The target was a bacterial DUF4357 domain-containing protein. Its site was a serine-rich surface of loops and short helical stretches, with a tyrosine toward one side and a few aliphatic side chains and a lysine toward the other.

Target sequence: MCKTFGYFVFSKPKDTVMICDDMLYFKNIMCKRVENGFLVLKGNEVARKYYDYVSSSVKKVIENAKVDDNGILLEDMFFASASSAGSFITGNSVNGLISWKNKSGINLKELI

Starting design, a helical minibinder of 94 residues: SEEEEKKKIEEEAQKIAKDMADKIDGLFDILSKNPSDEEKIKISAAIRDLKKDLEKLYEKIKELKKLGEEAKEFEKAYEAHQGNIEELEILLKQ

Co-folded model of the target and the binder:
């Protein structure tokens, strides 16, 4: 049978149309809060330089990510934490609880 | 020399910050996969150790500042790790 492939397990939020409006924003970058994590959406700009102290797993994700010549993500990317999603787009360690906000500007910390 | 001391402290801070980042991501991965009660106990212990690592990072930042460094990058890592530990604690209780 097919093997489960990590961070793409929940890449079809369209099939769950009744999912609440869980869009989160880090400045102009969008991700979608999903059942077991965070989905950074294609079309968003992502970092091209990563500080040495960024986690190895985030660095591996960027090494394998499909990103165009302008730094634009070409497919949705799943992350188990808001902080790893934030690190992926910024290239730095981030506090995901206060960096990601909903459309009303409320920090993720207040939503969980 | 003072320059050698600064470099050593910077290398130590870098290692602490990086090792913490790797641990934190590993713990998030476990939490995202419906951990067992035994795994939750291990995660709780790991969070306690991360808090000790955070204190060590803070002390390295203070040492760098005492030697005239601003240490802004390490301060950002400190604040991020502090928040990540808080996020881990929230998820562990769910």
């Amino acid at each position: 049978m097919c093997k489960t492939f990590g961070y793409f397990v929940f890449s079809k939020p369209k099939d769950t149309v009744m999912i609440c409006d869980d869009m989160l924003y880090f400045k102009n970058i969008m991700c979608k809060r999903v059942e077991n994590g965070f989905l950074v959406l294609k079309g968003n700009e992502v970092a091209r330089k990563y500080y040495d102290y960024v986690s190895s797993s985030v660095k591996k994700v960027i090494e394998n990510a499909k990103v165009d010549d302008n730094g634009i993500l070409l497919e949705d990317m799943f992350f188990a934490s808001a902080s790893s999603a934030g690190s992926f787009i910024t290239g730095n360690s981030v506090n995901g609880l206060i960096s990601w906000k909903n459309k009303s500007g409320i920090n993720l910390k207040e939503l969980i | 020399s003072e320059e050698e001391e600064k470099k050593k402290i910077e290398e130590e801070a870098q290692k602490i910050a990086k090792d913490m980042a790797d641990k934190i991501d590993g713990l998030f991965d476990i939490l995202s996969k419906n951990p067992s009660d035994e795994e939750k106990i291990k995660i709780s212990a790991a969070i306690r150790d991360l808090k000790k690592d955070l204190e060590k990072l803070y002390e390295k930042i203070k040492e760098l500042k005492k030697l005239g460094e601003e240490a802004k990058e390490f301060e950002k890592a400190y604040e991020a790790h502090q928040g990540n530990i808080e996020e881990l604690e929230i998820l562990l209780k769910q």

All structures and outcomes described here were predicted by computation, and none was checked in the laboratory.

Helix 1 of the binder lay mainly along target residues Y53 to S57. Helix 3 ran from target Y51 and Y53, past A82, S83, S93 and V94, to L97, K109 and I112. Each variant made one substitution in the running best, which at first was the starting design.

Variant 1 changed D to L at position 22 in helix 1, where the aspartate hydrogen-bonded to both the backbone and the side chain of target S56. It underperformed the running best by a wide margin in silico. The binder could no longer be placed reliably on the target, probably because a leucine side chain cannot accept either hydrogen bond.

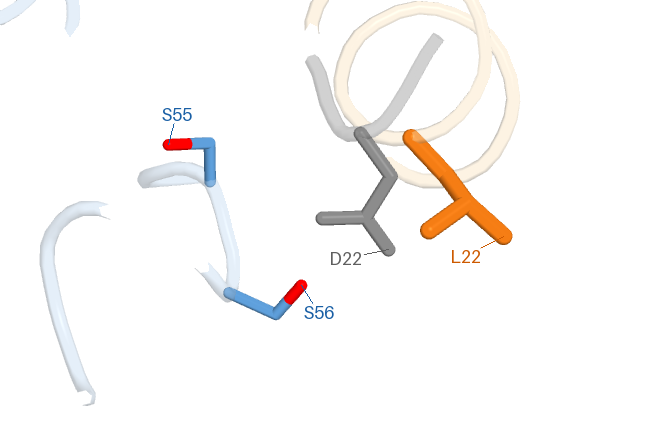
D to L at binder position 22 beside target S55 and S56, with the old side chain gray, the new one orange and target residues blue. Dashes in these pictures mark polar contacts in a single prediction; a bond that most other predictions lack is treated as absent in the text.

Variant 2 changed D to E at position 25, which had rested against target S55 and hydrogen-bonded to S55 and S57. The design underperformed. The glutamate still touched target S55 and bonded to S57, but exchanged the S55 hydrogen bond for one to S84, while binder E73 gained a bond to target Y53. With the charge unchanged, the extra methylene may have placed the carboxylate less well among the serines.

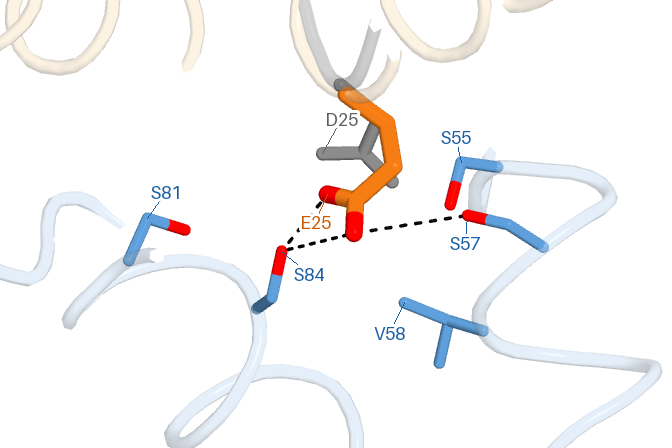
D to E at binder position 25, with target S55, S57, V58, S81 and S84.

In variant 3, K to V at position 18 replaced a lysine that lay against target Y53 and V54 and hydrogen-bonded to S56. Computed performance was essentially unchanged, and the lysine stayed. Valine touched only target Y53, and binder D25 no longer packed against target S55. Binder E73 gained packing and a hydrogen bond with target Y53, which may have offset the losses.

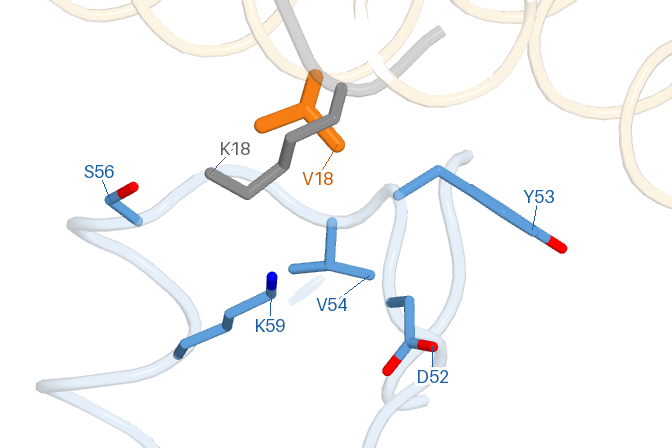
K to V at binder position 18, with target D52, Y53, V54, S56 and K59.

Variant 4 made the substitution I to L at position 90 in helix 3, where the isoleucine met target I112. It drew level with the running best and was not kept. Leucine made the same contact, suggesting that this hydrophobic patch accepted either branching pattern.

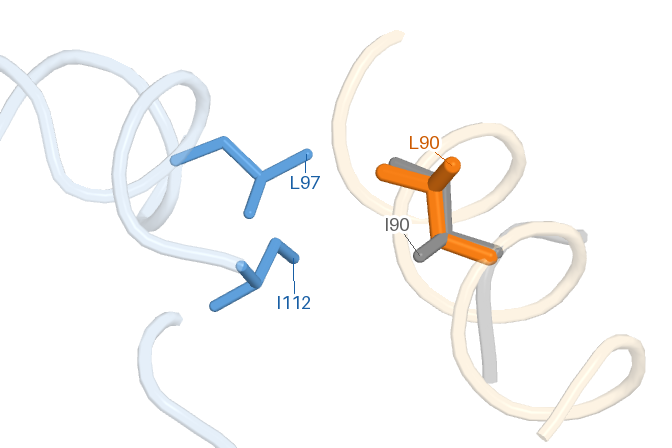
I to L at binder position 90, with target L97 and I112.

Variant 5 changed A to K at position 17, whose methyl group sat against target Y53. This variant underperformed in silico. The lysine found no lasting partner, and binder A77 also lost contact with target Y53. A long, charged side chain probably disturbed the nonpolar surface that the two alanines offered the ring.

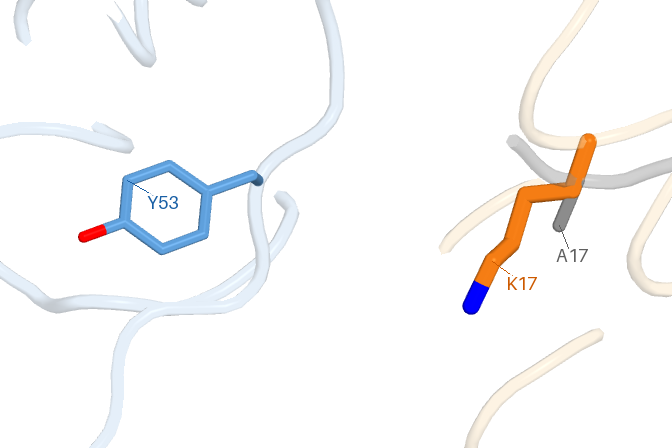
A to K at binder position 17, with target Y53.

Variant 6 changed D to V at position 22, replacing the aspartate that bonded to the backbone and hydroxyl of target S56. It underperformed severely, and no dependable bound arrangement emerged. Since valine fared like the larger leucine, the missing hydrogen bonds were a likelier cause than size.

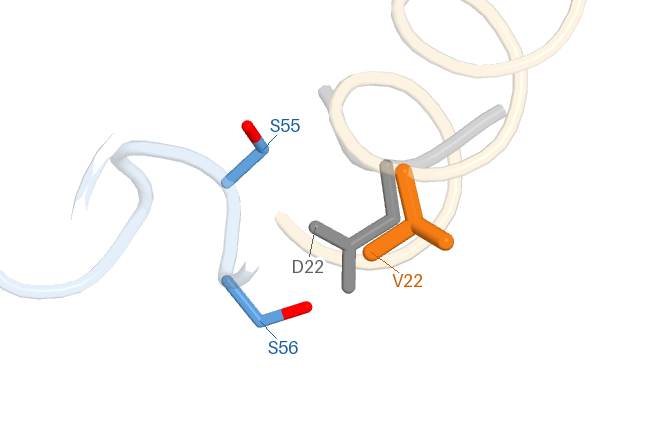
D to V at binder position 22, with target S55 and S56.

Variant 7 introduced G to R at position 83, where helix 3 only grazed target N95 and L97. The running best far outperformed it. With no reliable placement of the binder, the arginine's contacts were unknown. The helix plausibly passed too close to the target for a large side chain, and nearby target K109 may have repelled the added charge.

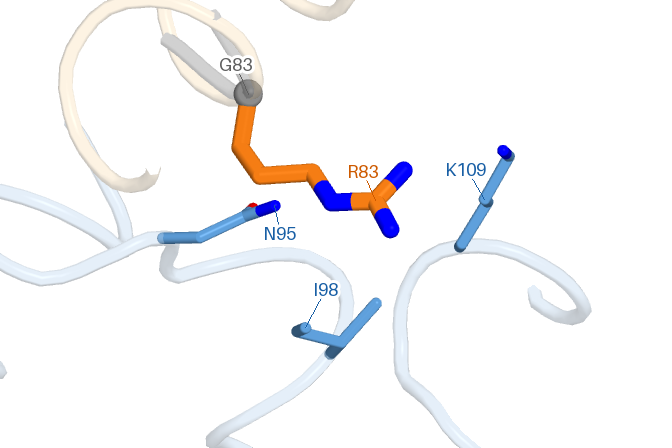
G to R at binder position 83, laid onto the earlier design's pose, with target N95, I98 and K109.

In variant 8, A to L at position 80 enlarged a binder residue that rested on target S93 and V94. The result was a large underperformance. Leucine touched target S93 but not V94. In helix 1, binder D25 lost its hydrogen bond to target S55, and binder F28 reached the target's own A80. These distant changes suggested that leucine's shape fitted poorly and shifted the binder.

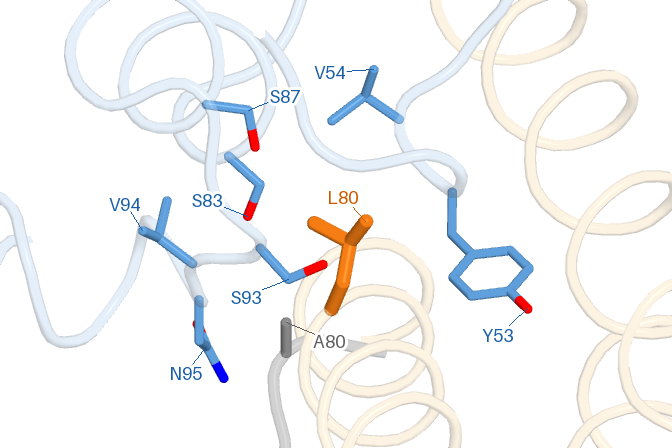
A to L at binder position 80, with target residues including Y53, V54, S93, V94 and N95.

Variant 9 changed E to M at position 79, which only brushed target N95. Performance held steady, and the glutamate was retained. Methionine was just as loosely engaged, so the position probably lay too far toward the rim for its charge to matter much.

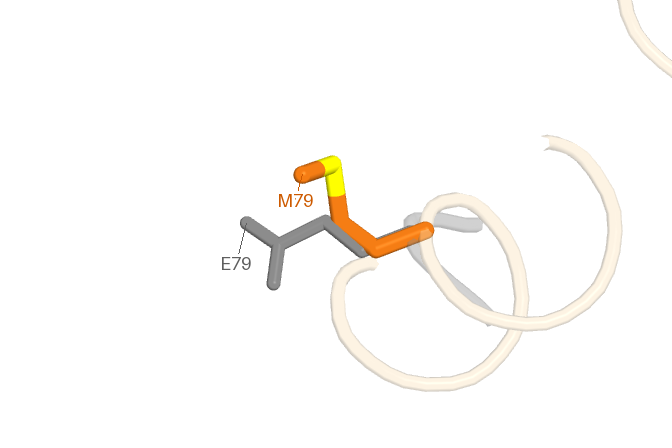
E to M at binder position 79, with no target residue near enough to be drawn.

Variant 10 changed L to M at position 91, near the end of helix 3, where the leucine had no persistent contact with the target. It outperformed the starting design by a wide margin in silico and became the running best. The methionine itself only skimmed target A80, but helix 1 gained contacts: binder D25 bonded to target S84, binder F28 met target S83, and binder S32 met target A80. The flexible, unbranched side chain may have let the helices settle more closely onto the site, since its own contact hardly explained the gain.

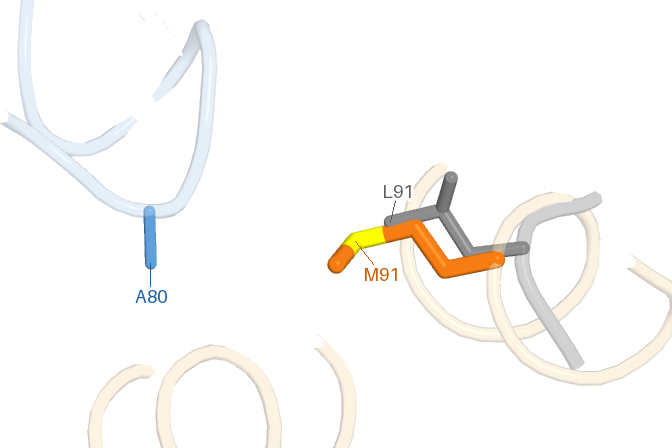
L to M at binder position 91, with target A80.

With M91 carried forward, variant 11 changed A to V at position 17, another substitution of the alanine against target Y53. It performed on a par with the running best and was set aside. Valine kept the ring contact, although binder Q14, S32 and A77 lost their contacts with target D52, A80 and Y53, respectively. Taken with the lysine result, this suggested that a compact nonpolar residue suited the position.

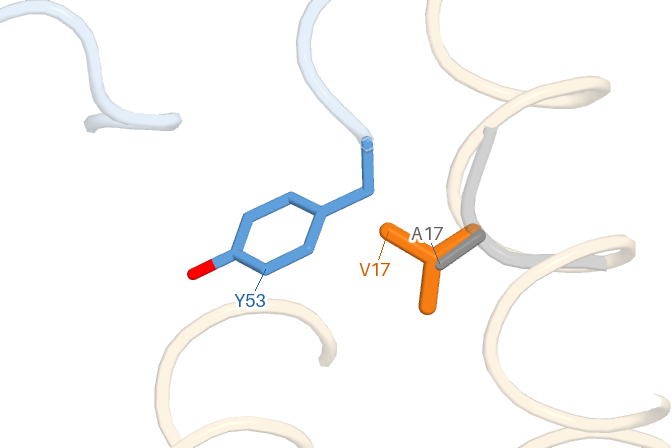
A to V at binder position 17, with target Y53.

Variant 12 made the substitution A to G at position 21, removing a methyl group that sat on target S55. It underperformed heavily. Glycine scarcely reached that serine, and neighboring contacts rearranged: binder D22 packed against target S55 in place of binder D25, and binder K18 left target V54. The methyl probably filled a small space at the interface, and glycine may also have destabilized the helix.

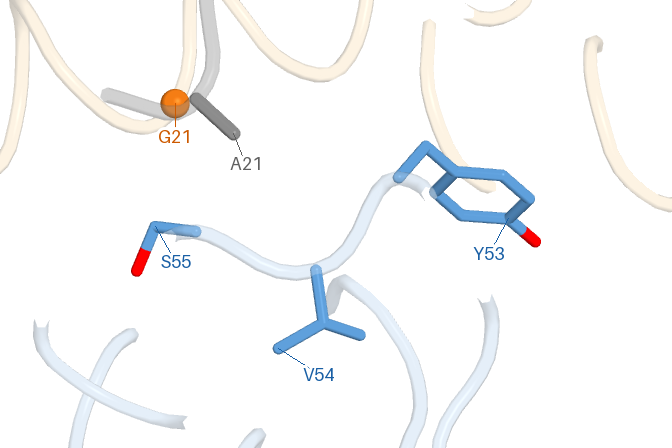
A to G at binder position 21, with target Y53, V54 and S55.

Variant 13 changed D to Y at position 22, the hydrogen-bond partner of target S56. In silico, it greatly underperformed the running best. Tyrosine made no stable target contact, and binder K18 lost its hold on target V54 and S56. Even a hydroxyl-bearing ring did not stand in for aspartate, which suggested a need for a short acceptor able to reach both the serine's backbone and its side chain.

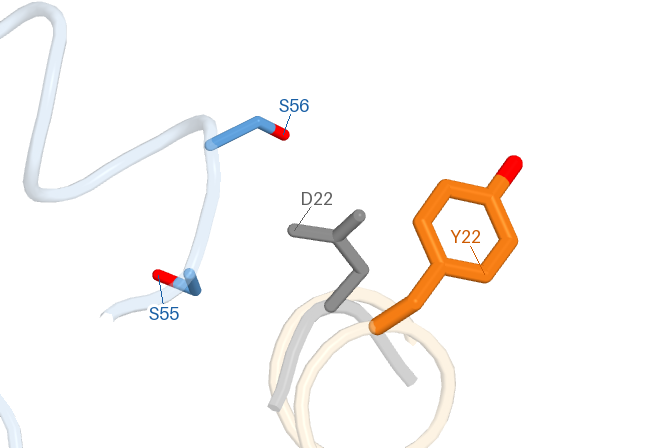
D to Y at binder position 22, with target S55 and S56.

In variant 14, E to Y at position 86 replaced a glutamate that lay against target L97 and K109 and formed a salt bridge with that lysine. The design underperformed by a large margin. Tyrosine kept the packing but not the salt bridge, and target S83 lost its contact with binder F28 and its backbone bond to binder E87. The charge pair apparently supplied something that packing alone could not.

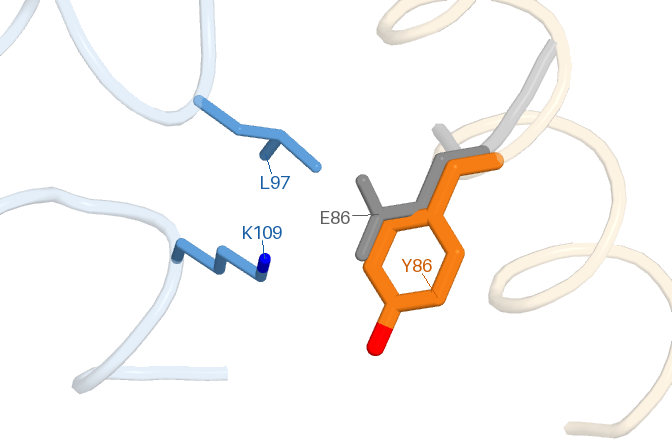
E to Y at binder position 86, with target L97 and K109.

Variant 15 changed A to I at position 80, where the binder's alanine touched target S93 and V94. It outperformed the running best and took its place. Isoleucine kept both contacts, although binder Q14 lost its bond to target D52, binder K18 lost target V54 and S56, and binder E73 came near the like-charged target D52. Branching close to the backbone may have let isoleucine cover target V94 more fully, whereas leucine had lost that contact. Leucine had been tried before M91 was present, however, so the comparison did not isolate shape.

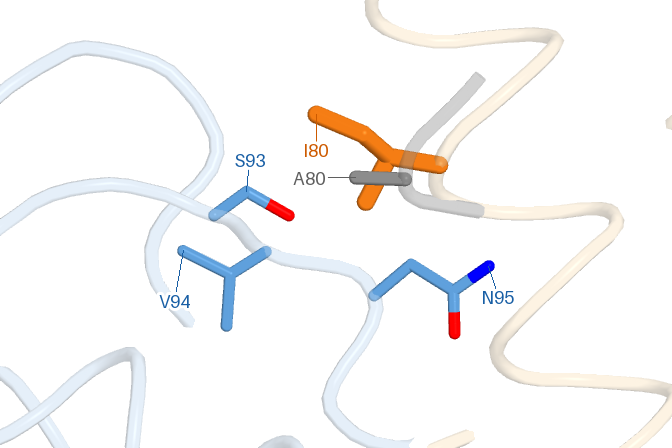
A to I at binder position 80, with target S93, V94 and N95.

Variant 16, built on I80 and M91, changed K to Q at position 18, where the lysine by then touched only target Y53. The substitution outperformed in silico and was carried forward. Glutamine kept that packing and hydrogen-bonded to the backbone of target Y53 and V54. Binder Q14 also met target Y53, while binder D25 lost its bond to target S57. A neutral amide, which can both donate and accept hydrogen bonds, probably suited this exposed loop backbone better than lysine or valine.

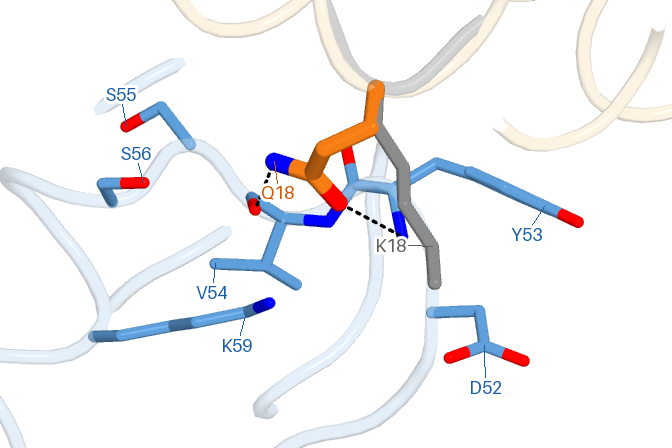
K to Q at binder position 18, with target residues including Y53, V54, S56 and K59.

Variant 17 changed D to Y at position 25, where the aspartate now leaned on target S55 and bonded to S84. The two designs performed about equally, so the aspartate remained. Tyrosine spread across target S55, V58, S83, S84 and S87 and bonded to the backbone of S83, while binder I90 lost target L97. The broader packing may only have compensated for what was given up, something the earlier glutamate had no ring to do.

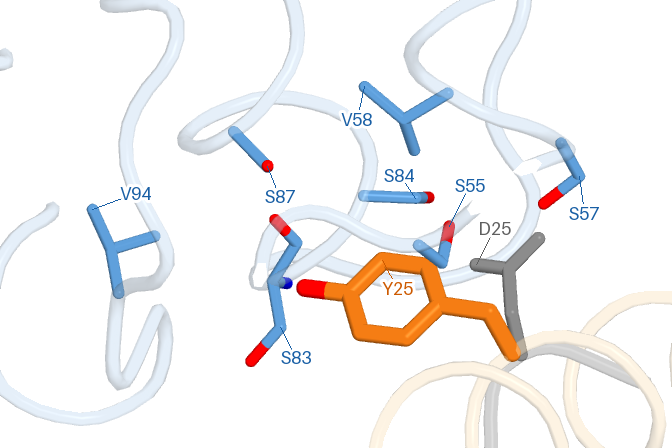
D to Y at binder position 25, with target residues including S55, V58, S83, S84 and S87.

The best design overall was variant 16, which combined K to Q at position 18, A to I at position 80 and L to M at position 91. It far outperformed the starting design in silico, and its interface was predicted with confidence.

Final sequence: SEEEEKKKIEEEAQKIAQDMADKIDGLFDILSKNPSDEEKIKISAAIRDLKKDLEKLYEKIKELKKLGEEAKEFEKAYEIHQGNIEELEIMLKQ

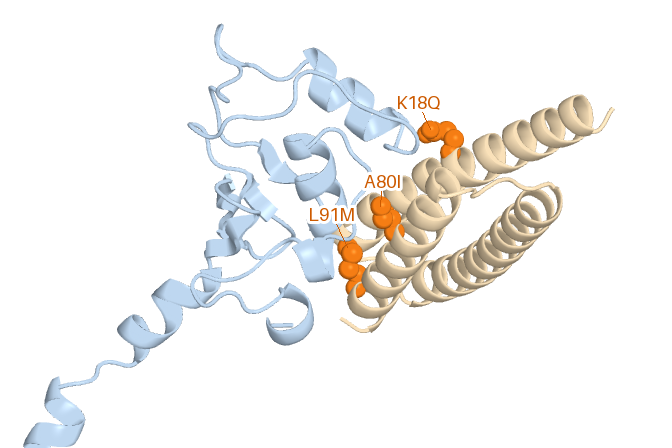
The final complex, with the target pale blue, the binder pale orange and the side chains that differ from the start shown as orange spheres.

On helix 1, the predictions favored polar side chains that reached the target's backbone: aspartate at position 22 for target S56, and glutamine at 18 for target Y53 and V54. Around them they favored compact nonpolar residues, with alanine at 21 against target S55 and alanine or valine at 17 against target Y53. Position 25 accepted aspartate or tyrosine.

On helix 3, they favored isoleucine at position 80 over target S93 and V94, glutamate at 86 opposite target K109, isoleucine or leucine at 90 against target I112, and methionine at 91. Binder F28, N84 and E87 held the target's S81 to S83 stretch, though they were never varied. The predictions argued against hydrophobic or aromatic residues at binder position 22, lysine at 17, glycine at 21, glutamate at 25, leucine at 80, arginine in place of the glycine at 83, and giving up the salt bridge at 86.